User: How can an antibody grip a surface where hydrophobic side chains lie among acids and bases? The target is an OB-fold nucleic acid binding protein (tRNA/helicase-type) from Parvarchaeum.

Target sequence: MENQIIEDTSITEIKEDNSRIRIVGKVISFDDKTGIFELEDGDSRITCMSNLVSLSIKPLDLVLVTGRAISADSAFEIRADSVQSININDYTNYNKYLKIRRELTSNGS

Starting Fv: VH: QVQLKESGPGLVAPSQSLSITCTVSGFSLTKRSIHWVRQPPGKGLEWLGIIFRVGLASYDSALMSRLSISKDNSKSQVFLKMNSLQSTDTAMYYCASYRSGSSNRMDYWGQGTLVTVSA VL: DVLMTQTPLSLPVSLGDQASISCRSSQILGNEDYNKFLEWYLQKPGQSPKLLIYKASKRASGVPDRFSGSGSGTDFTLKISGVEAEDLGVYYCFQSLYLPRTFGGGTQLEIK

Here is the predicted structure of the unmutated complex.
Amino acid sequence: MENQIIEDTSITEIKEDNSRIRIVGKVISFDDKTGIFELEDGDSRITCMSNLVSLSIKPLDLVLVTGRAISADSAFEIRADSVQSININDYTNYNKYLKIRRELTSNGS
Amino acid sequence: QVQLKESGPGLVAPSQSLSITCTVSGFSLTKRSIHWVRQPPGKGLEWLGIIFRVGLASYDSALMSRLSISKDNSKSQVFLKMNSLQSTDTAMYYCASYRSGSSNRMDYWGQGTLVTVSA
Amino acid sequence: DVLMTQTPLSLPVSLGDQASISCRSSQILGNEDYNKFLEWYLQKPGQSPKLLIYKASKRASGVPDRFSGSGSGTDFTLKISGVEAEDLGVYYCFQSLYLPRTFGGGTQLEIK
Repeated sequence: MENQIIEDTSITEIKEDNSRIRIVGKVISFDDKTGIFELEDGDSRITCMSNLVSLSIKPLDLVLVTGRAISADSAFEIRADSVQSININDYTNYNKYLKIRRELTSNGS
Repeated sequence: QVQLKESGPGLVAPSQSLSITCTVSGFSLTKRSIHWVRQPPGKGLEWLGIIFRVGLASYDSALMSRLSISKDNSKSQVFLKMNSLQSTDTAMYYCASYRSGSSNRMDYWGQGTLVTVSA
Repeated sequence: DVLMTQTPLSLPVSLGDQASISCRSSQILGNEDYNKFLEWYLQKPGQSPKLLIYKASKRASGVPDRFSGSGSGTDFTLKISGVEAEDLGVYYCFQSLYLPRTFGGGTQLEIK
């Protein structure tokens, strides 16, 4: 890839294998021995895996995840490079930002 | 007409390995995760592990060193493997589908397969 | 691991009575938001478990209105109004938020 721009996205909008993405959601199911967790946003979930040595998250935390979307049998997982805890205001504002950006991208193409 | 059916060896000797196949129909394994649950005779339900839609798995803490869950989406099969069997692994073994989305729940269960670990 | 404690272990009732089963978790299973990661299952003699309640209070398809779930945080209750013979069996609570997922120890509902 000539340019690995991080794309701000949502669980249902991930489309490209090996793309760099950034996404928000709620932690559901965290296996601290393997670094596997689920990220939930609305009615959608995606499985994440982190190689971070000291991942300090717990179920119900809101997080911002940066990583790579990896395709496996027509489903995506996220290989997380960064997991950052956020509050409800940050979560809400990020989703508002995504909505506005989509509207501008659709119009300005 | 969602169905799950477990198929296992019945009787297994101690120290050997267990392999159970869960065959599913009426849904795609790319759309649901599968849980494994066991029940020793006369005892309660014990959760063993989950395989997520993407094929990653997580296990019960006490069993994870002996337990492996994998799947073949094209065959609609999920596999449970357990090494170093002991008599305490005698149980009815179930697979169950976990409906994702707005109603996360184990809404369909197989009939179970009994595995007896005996010398 | 999240410990799920059910009380009572055995619950003898007469048909038509109200039954109440308690489940307490060692960790919070949801916040004030709408998601509660507590489920109730019934296992009748010789059968596989069957889902009754999800999200602490929502009845699964085909489950009669006499079953109701309530609770939040760490304390949850299943109530059965007007117990019928078909309700006899072992009831399990289950948490679906933490890995490993965990069941309660079970409550046997039986006729006096």

Expert: It has to cover nonpolar patches while giving nearby charges suitable partners. All structures and binding effects here are computed, not measured. Numbering is sequential along each chain; H: and L: mark the antibody's heavy and light chains, and target residues have no prefix.

User: H:L56 in CDR-H2 packs against I36 and M49, while L:G30 in CDR-L1 grazes L60. Is H:L56G/L:G30P harmful or helpful?

Expert: Very harmful, the predictions suggest. Proline rests on L60, but glycine only brushes I36, probably leaving a hydrophobic patch uncovered.

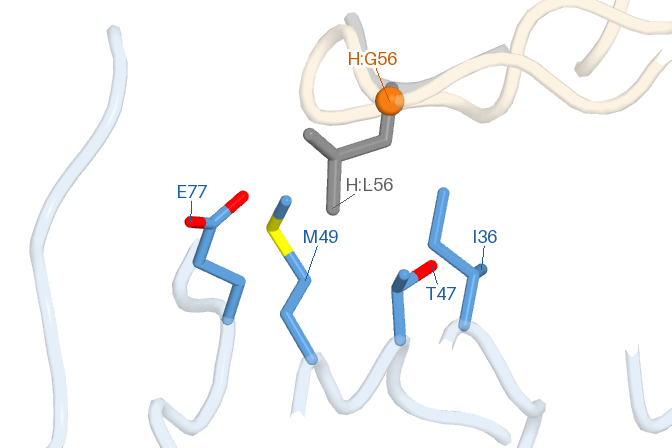
H:L56G near I36, T47, M49 and E77, with the old side chain gray, the new one orange and target residues blue. The close-ups each come from a single predicted structure, whose polar contacts are dashed; the text follows the consensus of the predictions, so the two can differ.

User: L:L97 in CDR-L3 contacts I28, P59 and L60, with a backbone hydrogen bond to S29. How would L:G30T/L:L97V change engagement?

Expert: It weakens predicted engagement sharply. Threonine still only grazes L60. Valine keeps the backbone bond but loses P59, perhaps through shorter reach.

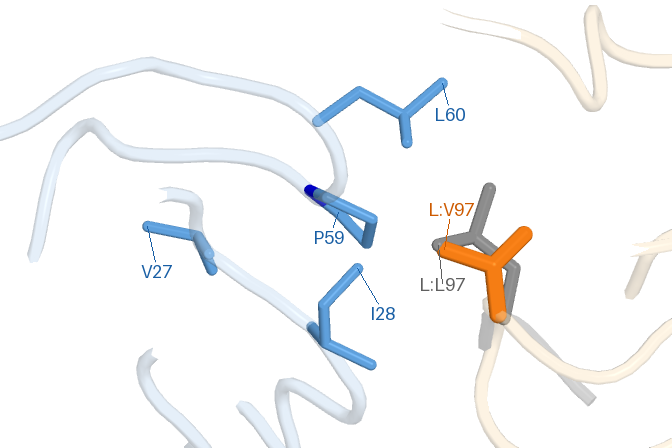
L:L97V with V27, I28, P59 and L60.

User: H:S102 in CDR-H3 lies against D43, and L:N31 skims L60. Briefly: H:S102N/L:N31T and binding?

Expert: Improves it in the model, so this becomes the reference. Asparagine's amide hydrogen-bonds to D43, while threonine has no steady contact. At E40, a hydrogen bond from L:Y34 and a salt bridge from L:K36 replace the bond from L:N35. Either site could explain the gain.

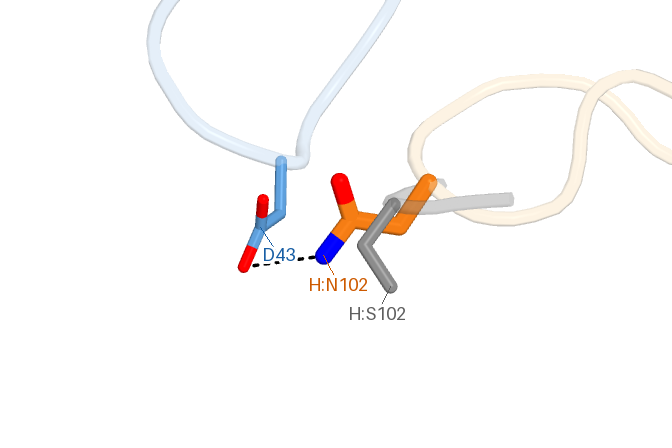
H:S102N beside D43.

User: L:R101 hydrogen-bonds to S29 and pairs with E38, close to the like-charged R45. Would the binder bind better or worse after L:L97A/L:R101G?

Expert: Much worse, by prediction. Alanine gives up I28 and L60, and glycine loses arginine's contacts. New hydrogen bonds elsewhere apparently cannot replace the packing and salt bridge.

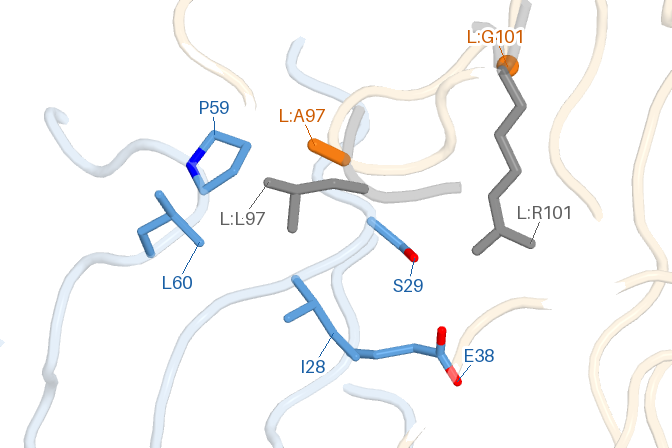
L:L97A/L:R101G with I28, S29, E38, P59 and L60.

User: H:V54 touches T47 and E77. L:Y34 lies against K26 and L60, besides bonding to E40. Does H:V54I/L:Y34L harm or help?

Expert: It is predicted to harm badly. Both replacements keep their packing partners, but leucine cannot hydrogen-bond to E40. That loss may matter, as may isoleucine's extra bulk.

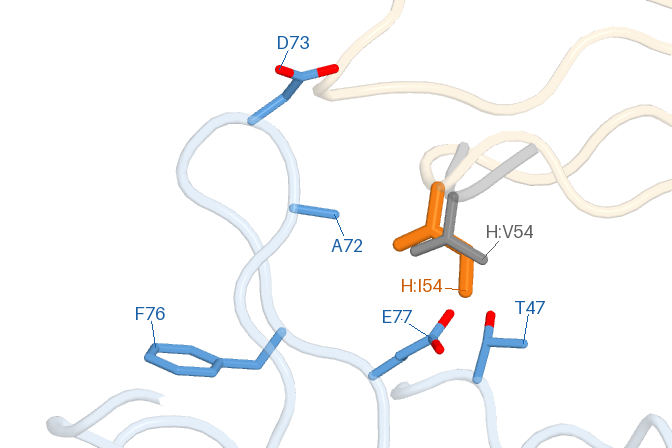
H:V54I among T47, A72, D73, F76 and E77.

User: L:F37 covers I28, and L:L99 sits against S29, F30 and D31. What would L:F37W/L:L99V do to engagement?

Expert: Weaken it, as modelled. Valine retains those neighbors and tryptophan adds L60, but L:Y34 loses K26, E40 and L60. The larger ring may displace the tyrosine.

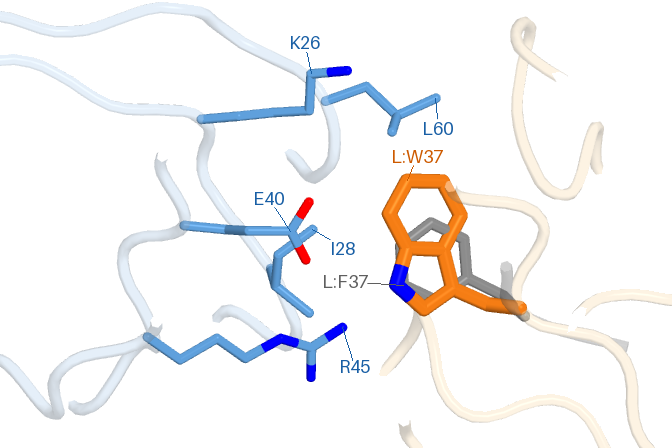
L:F37W with K26, I28, E40, R45 and L60.

User: H:T30 in CDR-H1 touches D73. What about H:T30R/L:Y34E, which also replaces that E40-bonded tyrosine?

Expert: It impairs predicted binding. Arginine forms a salt bridge with D73 and glutamate with K26. However, glutamate also leaves L60 and puts a negative charge beside E40, which plausibly outweighs both.

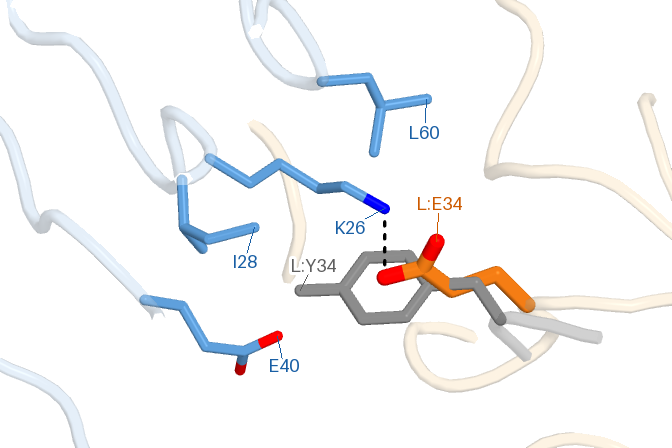
L:Y34E near K26, I28, E40 and L60.

User: L:I28 has no steady contact, unlike L:L97 on its hydrophobic patch. Better or worse after L:I28A/L:L97P?

Expert: Far worse, in the calculations. Alanine barely reaches L60; proline keeps L60 and the S29 bond but loses the target's I28 and P59. The antibody shifts, and L:Y34 and L:K36 lose their bonds to E40, perhaps because the loops reshape.

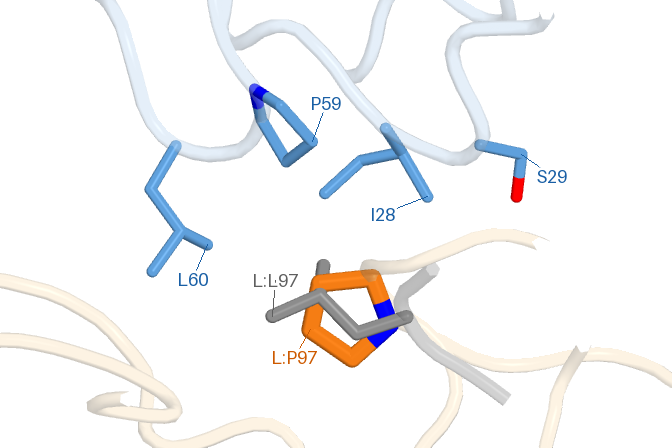
L:L97P with I28, S29, P59 and L60.

User: H:N104 hydrogen-bonds to R45, and L:G30 still grazes L60. Is H:N104R/L:G30L harmful or helpful?

Expert: Strongly harmful to expected binding. Leucine finds no steady contact. Arginine reaches I28 and pairs with E40, but sits near the positive R45 and seems to oust L:Y34 and L:K36 from E40.

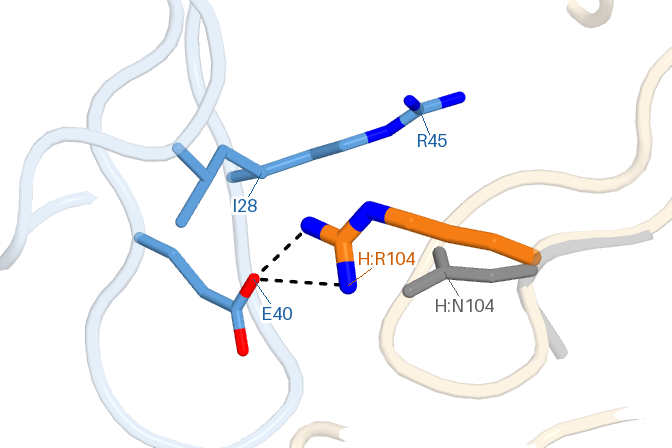
H:N104R among I28, E40 and R45.

User: H:N102 and L:Y34 bond to D43 and E40 respectively. How would H:N102Q/L:Y34F change engagement?

Expert: Computed engagement weakens. Glutamine touches D43 without bonding, phenylalanine loses steady contact, and the L:K36 salt bridge goes. Amide reach and the tyrosine hydroxyl may both matter.

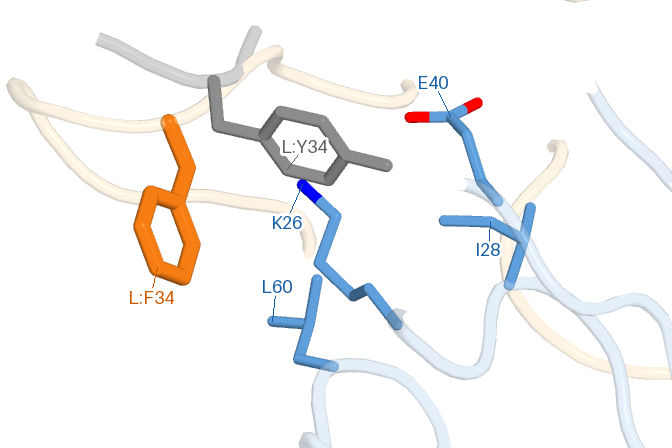
L:Y34F with K26, I28, E40 and L60.

User: H:V54 rests on T47 and E77, while L:A56 in CDR-L2 has no steady contact. H:V54A/L:A56V and binding?

Expert: Predicted binding improves, and both mutations join the reference. H:A54 trades T47 for A75, H:L56 gains E77, and H:F52 loses I36. A smaller side chain may let CDR-H2 settle differently, though L:V56, still out of contact, could contribute indirectly.

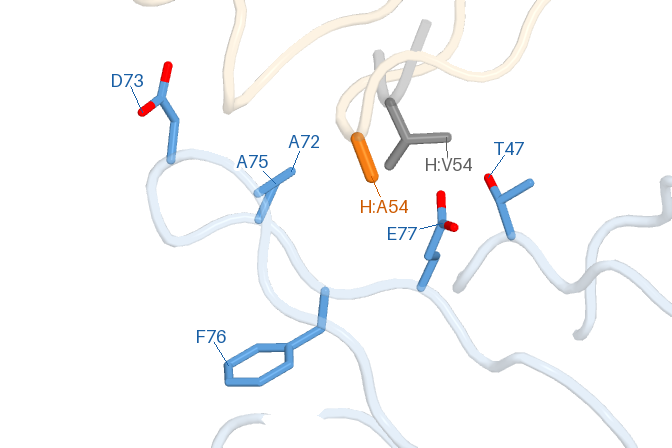
H:V54A among T47, A72, D73, A75, F76 and E77.

User: L:Y98 packs against P59, and L:R101 engages S29 and E38. Would binding be better or worse after L:Y98F/L:R101K?

Expert: Neither, it is expected to be similar, so the reference stays. Phenylalanine keeps P59. Lysine keeps the E38 salt bridge, dropping both the S29 bond and the proximity to R45. The ring and positive charge appear sufficient.

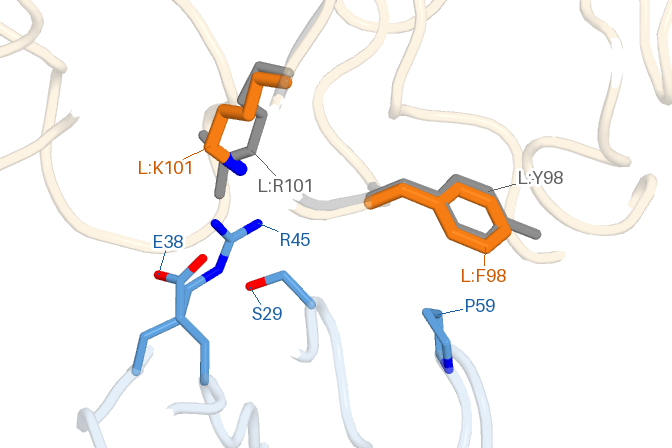
L:Y98F/L:R101K with S29, E38, R45 and P59.

User: H:L56 now spans I36, T47, M49 and E77, and H:N104 bonds to R45. Harmful or helpful: H:L56F/H:N104H?

Expert: Harmful, according to the predictions. Both keep their partners, but H:A54 loses A75, H:S100 loses R45, and H:N102 loses its D43 bond. The rings may nudge neighboring residues away.

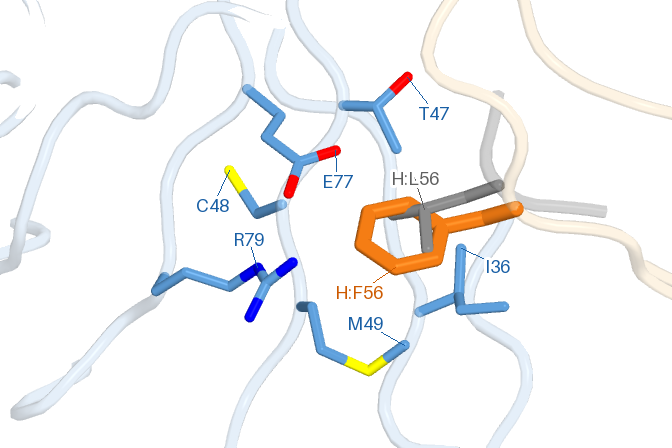
H:L56F with I36, T47, C48, M49, E77 and R79.

User: L:T31 now skims L60, and L:F37 covers I28. How would engagement respond to L:T31S/L:F37P?

Expert: It falls steeply in the model. Serine still skims L60, but proline leaves I28, and the bridge from L:K36 to E40 breaks. Lost ring packing and a constrained backbone are plausible causes.

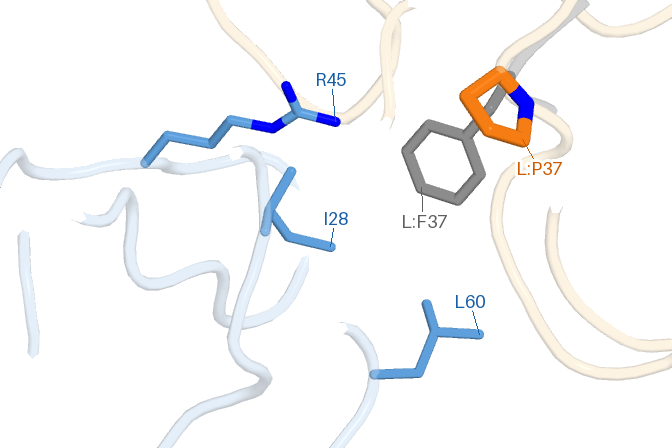
L:F37P near I28, R45 and L60.

User: L:L97 and L:Y98 share P59. Briefly: L:L97Q/L:Y98L and binding?

Expert: Impairs it, by prediction. Both still touch P59, but glutamine loses I28, L60 and the S29 backbone bond. A polar amide probably suits this greasy patch poorly.

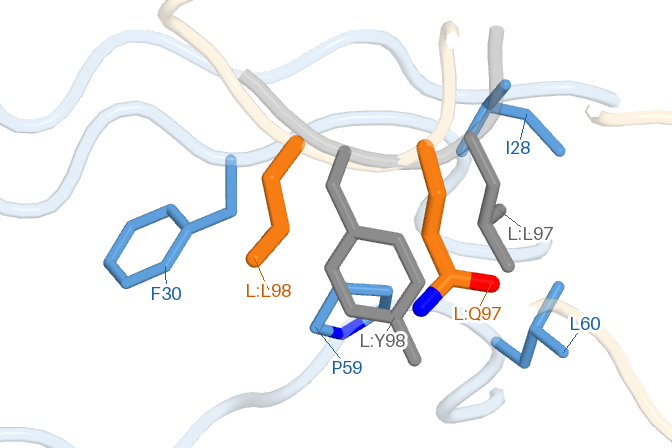
L:L97Q/L:Y98L with I28, F30, P59 and L60.

User: L:F37 and L:L97 both pack against I28. Better or worse after L:F37I/L:L97V?

Expert: Worse, as computed. Isoleucine makes no steady contact, and valine keeps only L60 and the S29 bond. Hydrophobicity without the right shape seems insufficient.

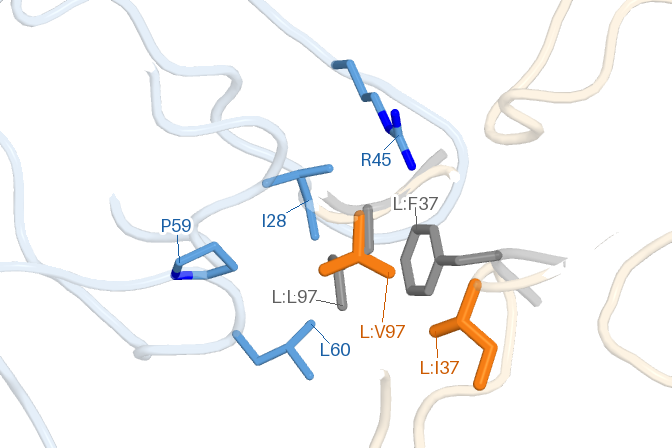
L:F37I/L:L97V with I28, R45, P59 and L60.

User: Which design comes out best overall?

Expert: The one carrying H:V54A/H:S102N/L:N31T/L:A56V. It has a confidently modelled interface and is predicted to bind far better than the start.

Final Fv: VH: QVQLKESGPGLVAPSQSLSITCTVSGFSLTKRSIHWVRQPPGKGLEWLGIIFRAGLASYDSALMSRLSISKDNSKSQVFLKMNSLQSTDTAMYYCASYRSGNSNRMDYWGQGTLVTVSA VL: DVLMTQTPLSLPVSLGDQASISCRSSQILGTEDYNKFLEWYLQKPGQSPKLLIYKVSKRASGVPDRFSGSGSGTDFTLKISGVEAEDLGVYYCFQSLYLPRTFGGGTQLEIK

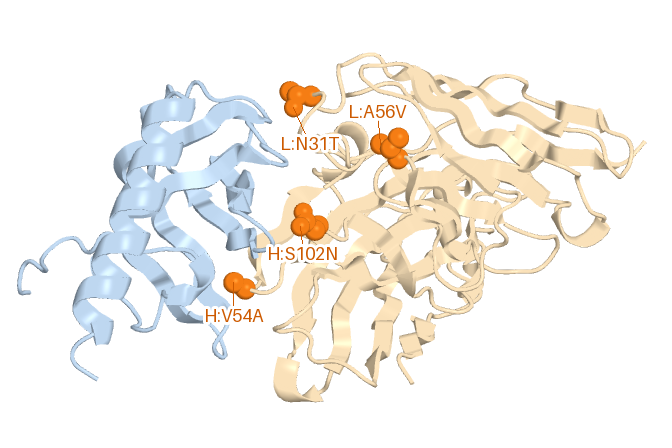
The final complex, with the target pale blue, the binder pale orange and side chains that differ from the start as orange spheres.

User: What does this target want from a binder?

Expert: Every round pairs two mutations, so individual preferences are inferences. The predictions favor L:L97 and L:F37 over the patch formed by I28, P59 and L60, with an aromatic ring at L:98. Across I36 and M49 they favor H:L56, with a small residue at H:54.

For the target's charges, they favor a positive side chain at L:101 for E38, L:Y34 and L:K36 for E40, and asparagines at H:102 and H:104 for D43 and R45. H:R53, H:S58 and H:N73 also hydrogen-bond to the target, but are never varied.

They argue against shortening L:L97 or making it polar, removing the L:Y34 hydroxyl, placing like charges beside E40 or R45, introducing proline into these light-chain loops, and adding bulk that costs neighboring residues their contacts.